# A minibinder against a Tenacibaculum DUF7738 domain

Let me begin with a tyrosine. It sat on a strand of our target, a DUF7738 domain-containing protein from Tenacibaculum, just past a loop of three serines, offering a ring to lean on and a hydroxyl for hydrogen bonding.

Here is the target: MFTIFKKKKQKYFIINCNTDSILVNGTPLTFPTDFENLVEIFGKPSRTINSSSEYVIWDDYGVSSSLKDDNKIVSINVYQNINASEYVPKKPYTGTLFFEEEDITFNEFSKIGLGKIAIHRLGSENETRFGFSLGINNDYKA

And here is the 63-residue starting binder: MIKLKVDDAVELEDEKGNIFELIRITEDFYILSEILDDGYQPKEIVSVDEFNLDKYKIIKKKK

Modelled complex:
Amino acid sequence: MFTIFKKKKQKYFIINCNTDSILVNGTPLTFPTDFENLVEIFGKPSRTINSSSEYVIWDDYGVSSSLKDDNKIVSINVYQNINASEYVPKKPYTGTLFFEEEDITFNEFSKIGLGKIAIHRLGSENETRFGFSLGINNDYKA
Amino acid sequence: MIKLKVDDAVELEDEKGNIFELIRITEDFYILSEILDDGYQPKEIVSVDEFNLDKYKIIKKKK
């Protein structure tokens, strides 16, 4: 019997947001959340990095997050562009981001935060250089 | 003057006592995040050339 190379499963994510909710491929993502809920959405992370906080990274999907001792997670970072840093996932996010049914995957913005959740563009002015973050709106207590 | 290499991470305190984590991710950019006593903050990407490290105290790592 020949050893069969497992084809790496490519998973596309569709993230749908409004002012108060986030759906990832139809599954609700609420904040604050915990590590197990992120595993249900993204699977097991490929690696972790211990720094001031514990960073968990899904290299295949361009996703990372950080958590503190109480396993409380208030945001995730989604990188659409990568670099050689160990804090940055190895592959970019290739899915979509919608806000109230409008595709904003590559739109320029600073922050969208009219309700319970906030969407920040990660990058310098005039571009989507690194990606975006999704999390708790900083007007709410975590 | 502290020089941060790529992937170096430090904790910073501003004049108001706010605590931040700064990570150099490329030659040109840092990730900056404010650290609250009981929570996490969204990450922000800032330019190395525009970030004034002199306005901060570098503090030892604490958990």

Every structure was computed, as was every verdict on whether a mutation helped, hurt or preserved binding; nothing was measured. At each step, a script made mutations in the best design so far.

## The strands facing target Tyr55 and Phe130

The first step was E11A+I23T. On the binder's first strand, Glu11 only grazed target Ser52; on its second, Ile23 lay against target Tyr55 and Tyr87. Relative to the start, the pair made a poorer predicted binder. No reliable pose emerged, but threonine plausibly offered those rings too little hydrophobic surface.

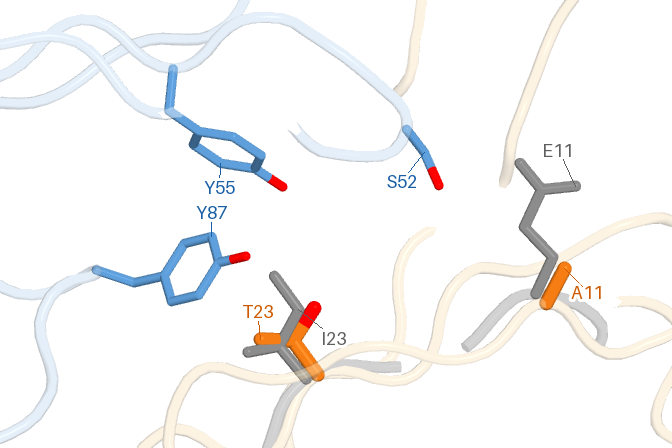
E11A+I23T beside target Ser52, Tyr55 and Tyr87, with old side chains gray, new ones orange and target residues blue. Only one of the repeated predictions is pictured each time, with dashes for its possible hydrogen bonds; the text counts only contacts that most of the models share.

Next came I23V+G39S, changing that same isoleucine and a binder loop glycine that brushed target Lys68. This made predicted binding weaker, and the binder could not be placed with confidence. Both replacements for Ile23 were smaller, so bulk may have mattered, though neither was tested alone.

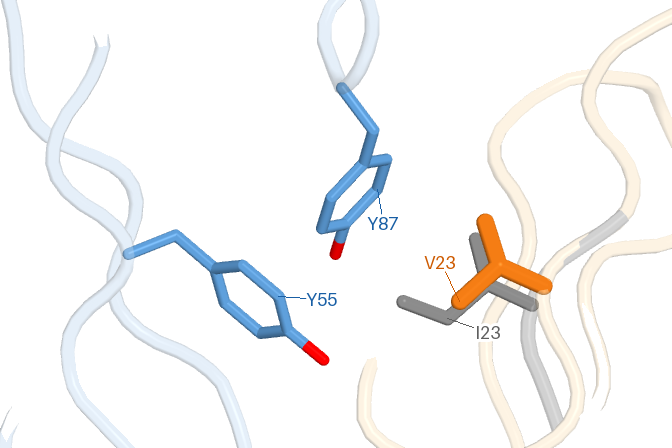
I23V next to target Tyr55 and Tyr87.

F29G+Y40S replaced two binder aromatics: Phe29, on the third strand against target Arg129 and Phe130, and Tyr40, in a loop against target Lys68 and Val74. Were it adopted, the target was expected to be held more weakly. There was no trustworthy complex to inspect; losing two rings may have removed too much contact surface. The starting design remained the best so far.

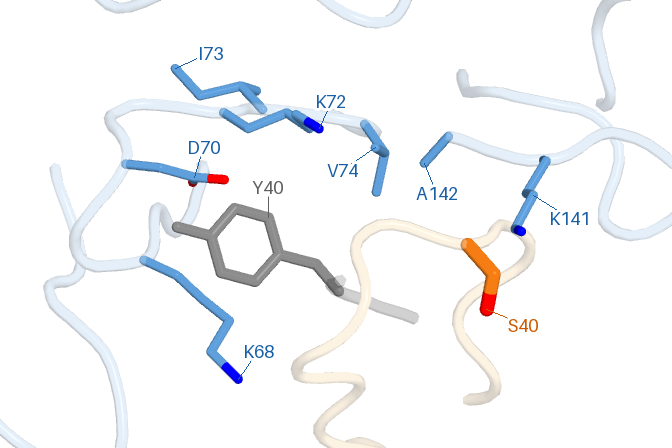
Y40S near target Lys68, Lys72 and Val74.

## The binder's long loop and the target's sheet

Y40Q+K62V changed the binder tyrosine resting on target Lys68 and Val74, along with Lys62, which had no lasting contact from the binder's fifth strand. My read of the prediction: probably a large gain in affinity. Both mutations were carried forward.

Binder Gln40 hydrogen-bonded to target Ser53 and Tyr55, and through its backbone to target Ser75. Binder Val62 settled against target Ser51, while binder Gln41 bonded to the backbone of target Ile136. A flexible amide plausibly suited this hydroxyl-rich patch better than a rigid ring, although the valine may share the credit.

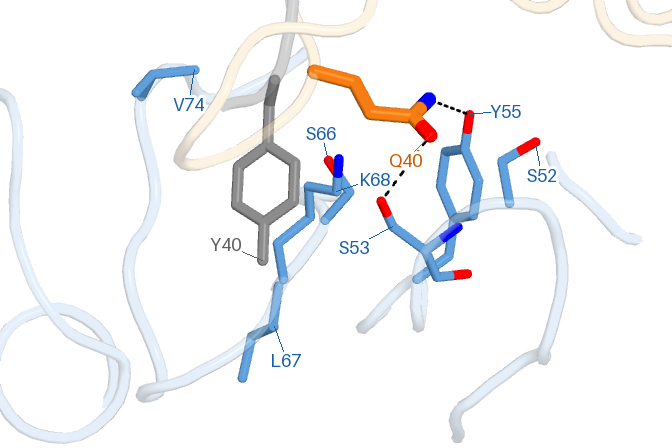
Y40Q among target Ser53, Tyr55, Ser66 and Lys68.

Then came E11H+L36E. By now binder Glu11 hydrogen-bonded to target Ser52, and binder Leu36, in the loop, leaned on target Asn138. Following this change, the binder was predicted to bind far less tightly, and it was set aside. Without a credible pose, I could only suspect the loss of the serine bond or the cost of a charge where leucine had been.

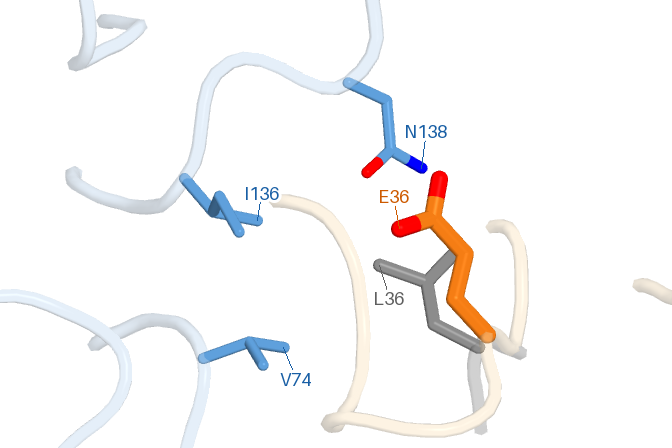
L36E near target Val74, Ile136 and Asn138.

K43P+D49E altered two binder loop residues: Lys43, which touched target His120, and Asp49, which had no regular partner. Compared with the best design so far, this made a better predicted binder, and both mutations stayed. Binder Pro43 rested on target Asn77, while Glu49 still made no steady contact. Proline restricts the backbone and may have steadied the loop, even though two nearby hydrogen bonds disappeared.

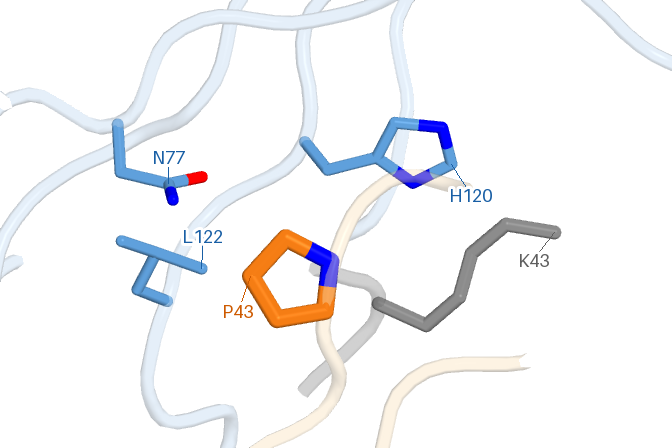
K43P with target Asn77, His120 and Leu122.

In T26S+P42T, the binder's second-strand Thr26 had been touching target Asn83, and its loop residue Pro42 target Ser75 and His120. The pair made modelled binding much weaker and was dropped. Binder Ser26 merely skimmed target Asn83, Thr42 skimmed target Asn138, and binder Gln40 lost its bond to target Ser53. Looser packing at both sites was a likely cause.

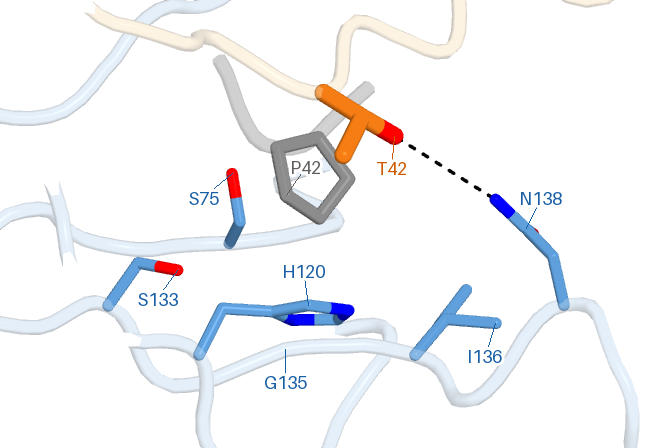
P42T near target Ser75, His120 and Asn138.

F29L+Q41Y exchanged the binder ring lying against target Arg129 and Phe130, and the loop glutamine bonded to target Asn138. Had it been adopted, the predicted grip on the target would have been far weaker. No dependable arrangement was found. Leucine may have been a poor substitute for a flat ring, or tyrosine too bulky for the glutamine's place.

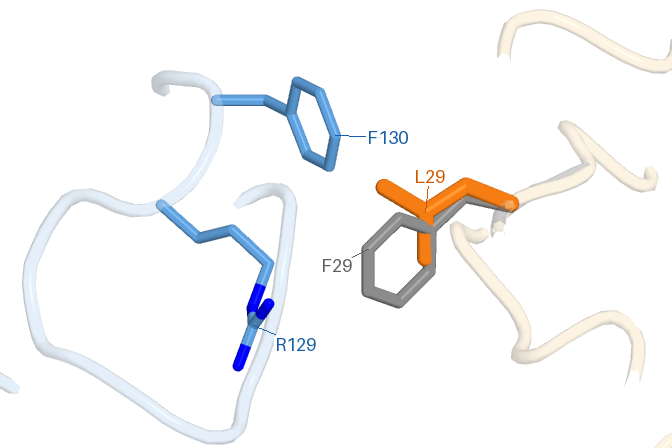
F29L facing target Arg129 and Phe130.

I31M+Q40Y followed. Binder Ile31, on the third strand, just reached target Tyr79; binder Gln40 bonded to target Ser53 and Tyr55 and touched Ser66. I read the prediction as a probable large loss in affinity, and neither was kept. Binder Met31 stayed marginal, while Tyr40 lay instead against target Val74, Ser75 and Gly135 and bonded to Ser133. Those contacts apparently could not replace the glutamine's, supporting the earlier case for an amide here.

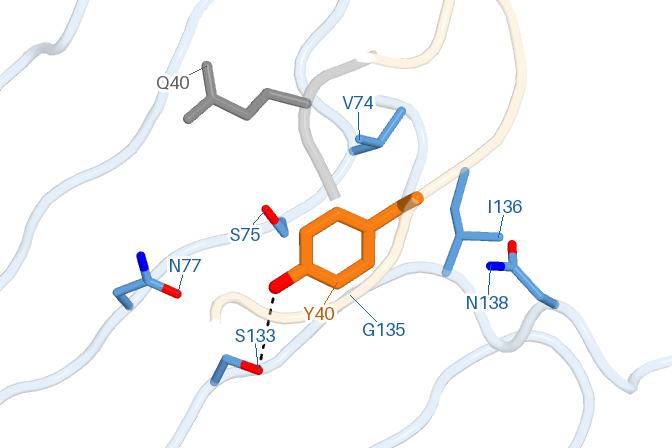
Q40Y among target Val74, Ser75, Ser133 and Gly135.

## The target loop around Glu86

Now consider D7S+K63E. Asp7, on the binder's first strand, hydrogen-bonded to target Ser85 and the backbone of Glu86, despite their neighboring negative charges. The binder's last residue, Lys63, formed a salt bridge with that glutamate and touched target Tyr87. After these mutations, the binder was expected to bind much less tightly. Its position was unresolved, but turning a salt bridge into a repulsion was a plausible culprit.

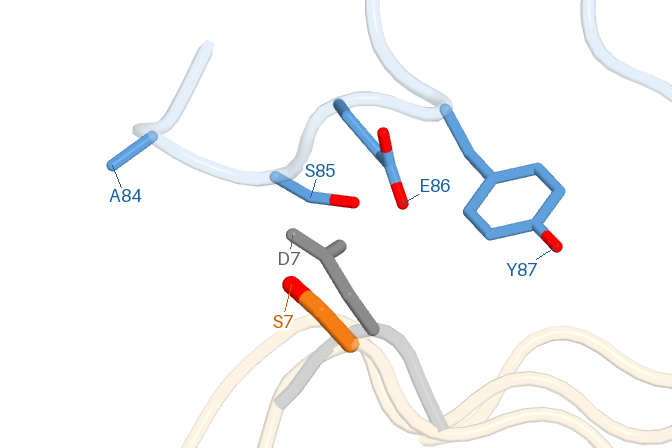
D7S beside target Ser85, Glu86 and Tyr87.

D7Y+D37N changed the same aspartate, with its bonds to target Ser85 and Glu86, and binder Asp37, a loop residue lightly touching target Lys68. Against the best design so far, this gave a far poorer predicted binder, again without a convincing pose. Relieving the like-charge contact may not have paid for disturbing the aspartate's hydrogen bonds. Binder Asp7 stayed.

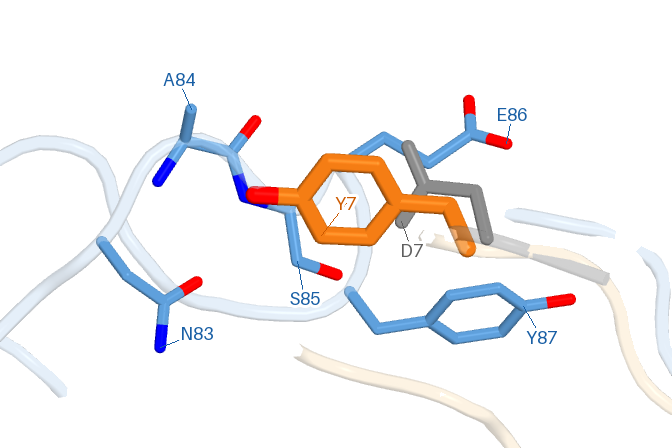
D7Y beside target Asn83, Ser85 and Glu86.

## The target strands carrying His120 and Ser133

D38T+P42Q took us back to the binder's long loop, where Asp38 grazed target Lys72 and Val74, and Pro42 sat against target Ser75 and His120. It made predicted binding stronger, and this became the best design so far.

Binder Thr38 remained peripheral. Gln42, however, hydrogen-bonded to the backbones of target Ala118 and Ser133 and to the Ser133 side chain, while nestling against target His120, Leu134 and Gly135. Proline's side chain cannot form such bonds, so glutamine was the likelier contributor, though it was never introduced alone.

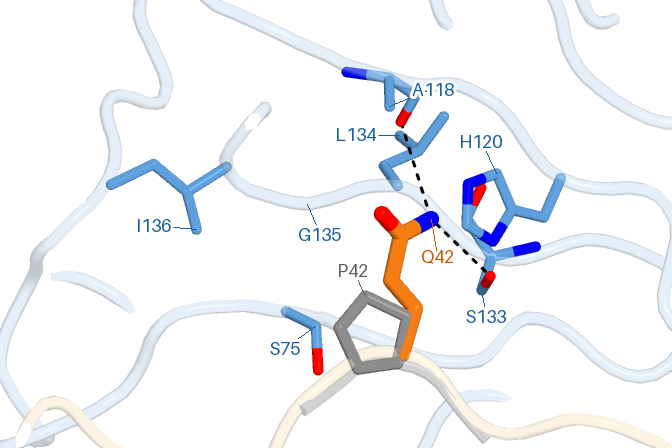
P42Q among target Ala118, His120, Ser133 and Gly135.

Q40R+Q42I replaced two binder glutamines, the first bonded to target Ser53 and Tyr55, the second to target Ala118 and Ser133. If adopted, it was predicted to leave the target far more weakly held, so it went no further. Binder Arg40 reached across to bond with target Ala118, Ser133, Gly135 and Ile136, while Ile42 touched only target His120. Arginine seemed to fill one glutamine's site at the price of vacating the other's.

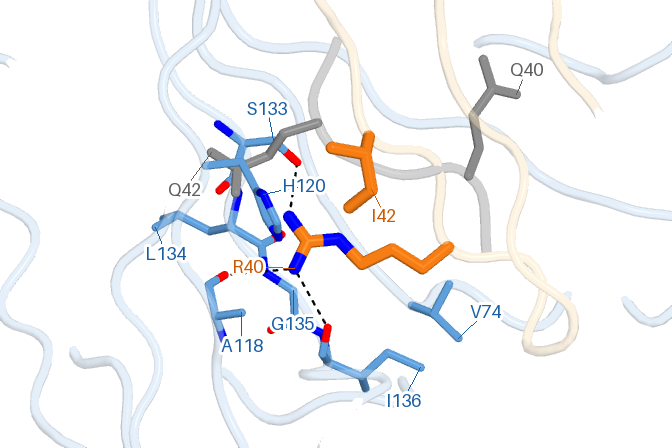
Q40R+Q42I with target Ala118, His120, Ser133 and Ile136.

## The target's serine loop

The next step was E11N+E21Y. Binder Glu11 now only brushed target Ser52, whereas Glu21, on the binder's second strand, hydrogen-bonded to target Ser51, Ser52 and Tyr55. My reading of the computed result: probably a steep loss in affinity. The variant had no reliable pose and was discarded. A carboxylate can accept bonds from several hydroxyls at once, which tyrosine presumably could not reproduce.

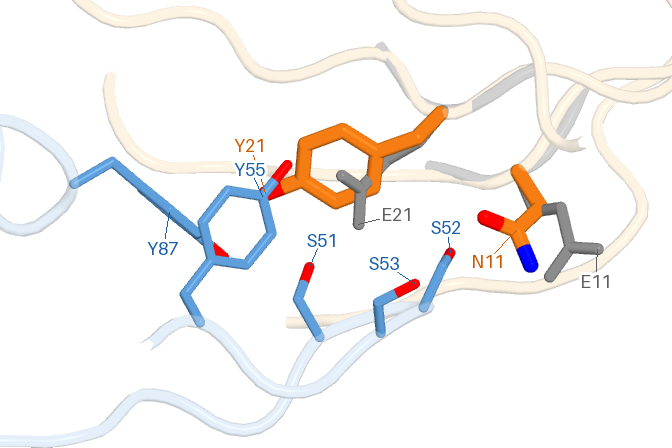
E11N+E21Y facing target Ser51, Ser52 and Tyr55.

## Along the binder's long loop and first strand

L36Y+Q41E changed binder Leu36, by then in faint contact with target Lys68 and Asn138, and binder Gln41, which hydrogen-bonded to that asparagine. With both in place, the binder was predicted to bind far less tightly, and neither was retained. Binder Tyr36 found no steady partner, and Glu41 touched target Asn138 without the bond. The binder shifted, losing bonds to target Ser52 and Ser53, so the disturbance apparently spread.

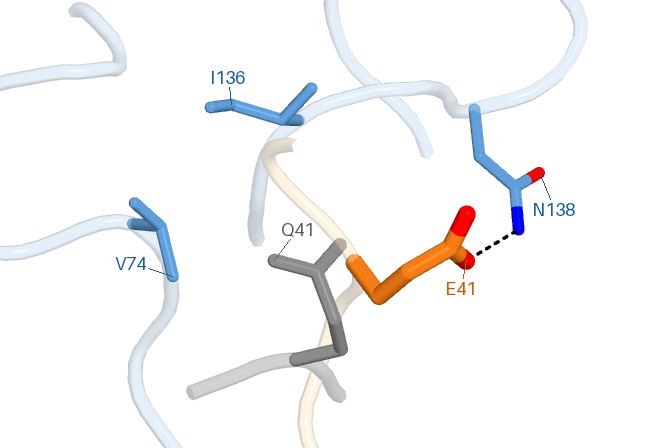
Q41E near target Val74, Ile136 and Asn138.

A9I+Q42A involved first-strand binder Ala9, just within reach of target Ser51 and Tyr87, and binder Gln42, bonded to target Ala118 and Ser133. Relative to the best design so far, it made a much poorer binder in the model. Binder Ile9 had no lasting contact and Ala42 only glancing ones; the pose moved, and binder Glu21 lost its bond to target Ser51. Shortening the glutamine may have released an anchor.

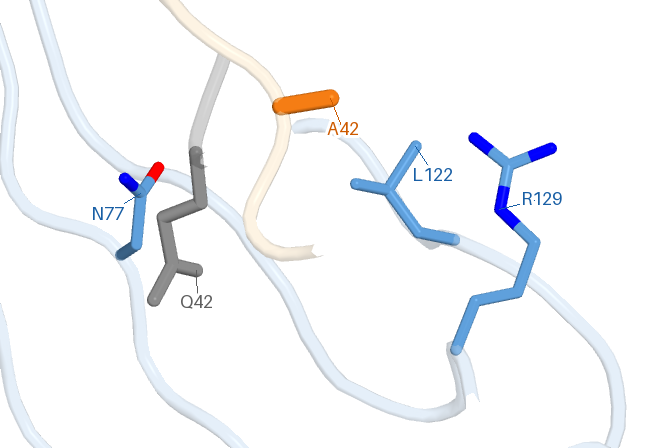
Q42A with target Asn77, Leu122 and Arg129.

From the same parent came T38N+Q42I. Binder Thr38 had skimmed target Lys72 and Val74, and Gln42 had held target Ala118 and Ser133. The pair made computed binding much weaker. Binder Asn38 gained a backbone bond to target Asn71, but Ile42 touched only target His120, and binder Gln40 let go of target Ser53 and Tyr55. The loop's polar contacts seemed to depend on one another.

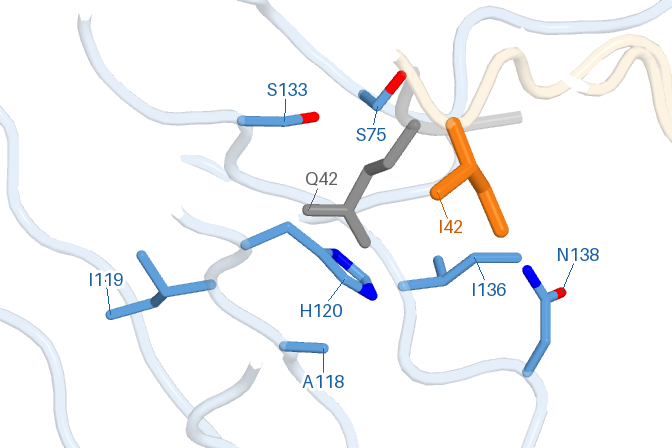
Q42I near target Ala118, His120 and Ser133.

D7N+Q42I, again from that parent, changed the binder aspartate bonded to target Ser85 and Glu86, and the glutamine bonded to target Ala118 and Ser133. Were it adopted, the target was expected to be held far more weakly. Binder Asn7 kept both hydrogen bonds, whereas Ile42 lay against target Ser75, His120 and Ser133 without forming any. That pointed to the missing glutamine amide, as every isoleucine variant at this position had suggested.

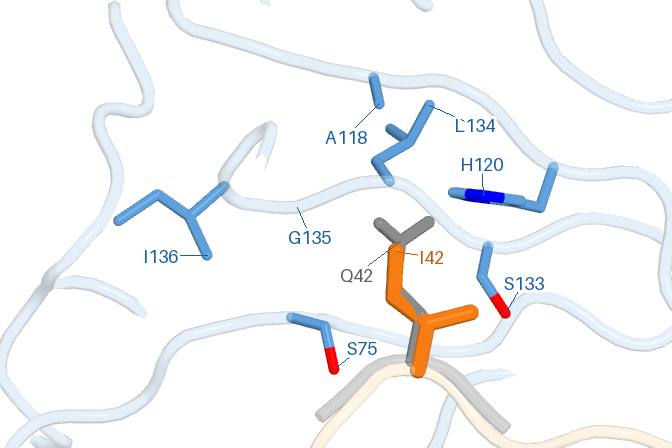
Q42I beside target Ser75, His120 and Ser133.

## The whole interface

The best design overall carried D38T+Y40Q+P42Q+K43P+D49E+K62V. It was predicted to bind far better than the start, with a confidently modelled interface.

Here is its sequence: MIKLKVDDAVELEDEKGNIFELIRITEDFYILSEILDTGQQQPEIVSVEEFNLDKYKIIKKVK

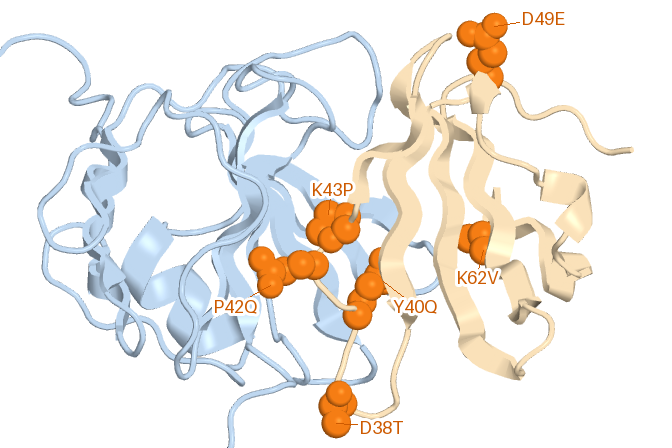
The final complex, with the target pale blue, the binder pale orange and side chains that differ from the start as orange spheres.

So what did this target want? Above all, the predictions favored polar side chains that could reach its hydroxyls and exposed backbone. On the binder, that meant glutamine at 40 for target Ser53 and Tyr55, at 41 for target Asn138, and at 42 for target Ala118 and Ser133, followed by proline at 43. They also favored keeping binder Glu21 at the serine loop, Asp7 at target Ser85, and a positive Lys63 opposite target Glu86.

Hydrophobic contacts completed the modelled interface: binder Ile23 against target Tyr55 and Tyr87, binder Ile25, Phe29 and Ile45 around target Phe130, and binder Val62 against target Ser51.

Mutations always came in pairs, so these individual preferences remained inferences. Still, the predictions argued against shrinking binder Ile23 or Phe29, reversing the charge at 63, putting rings at 7 or 21, or trading the loop's glutamines for aromatic, aliphatic or charged side chains, even when the replacement found new contacts of its own.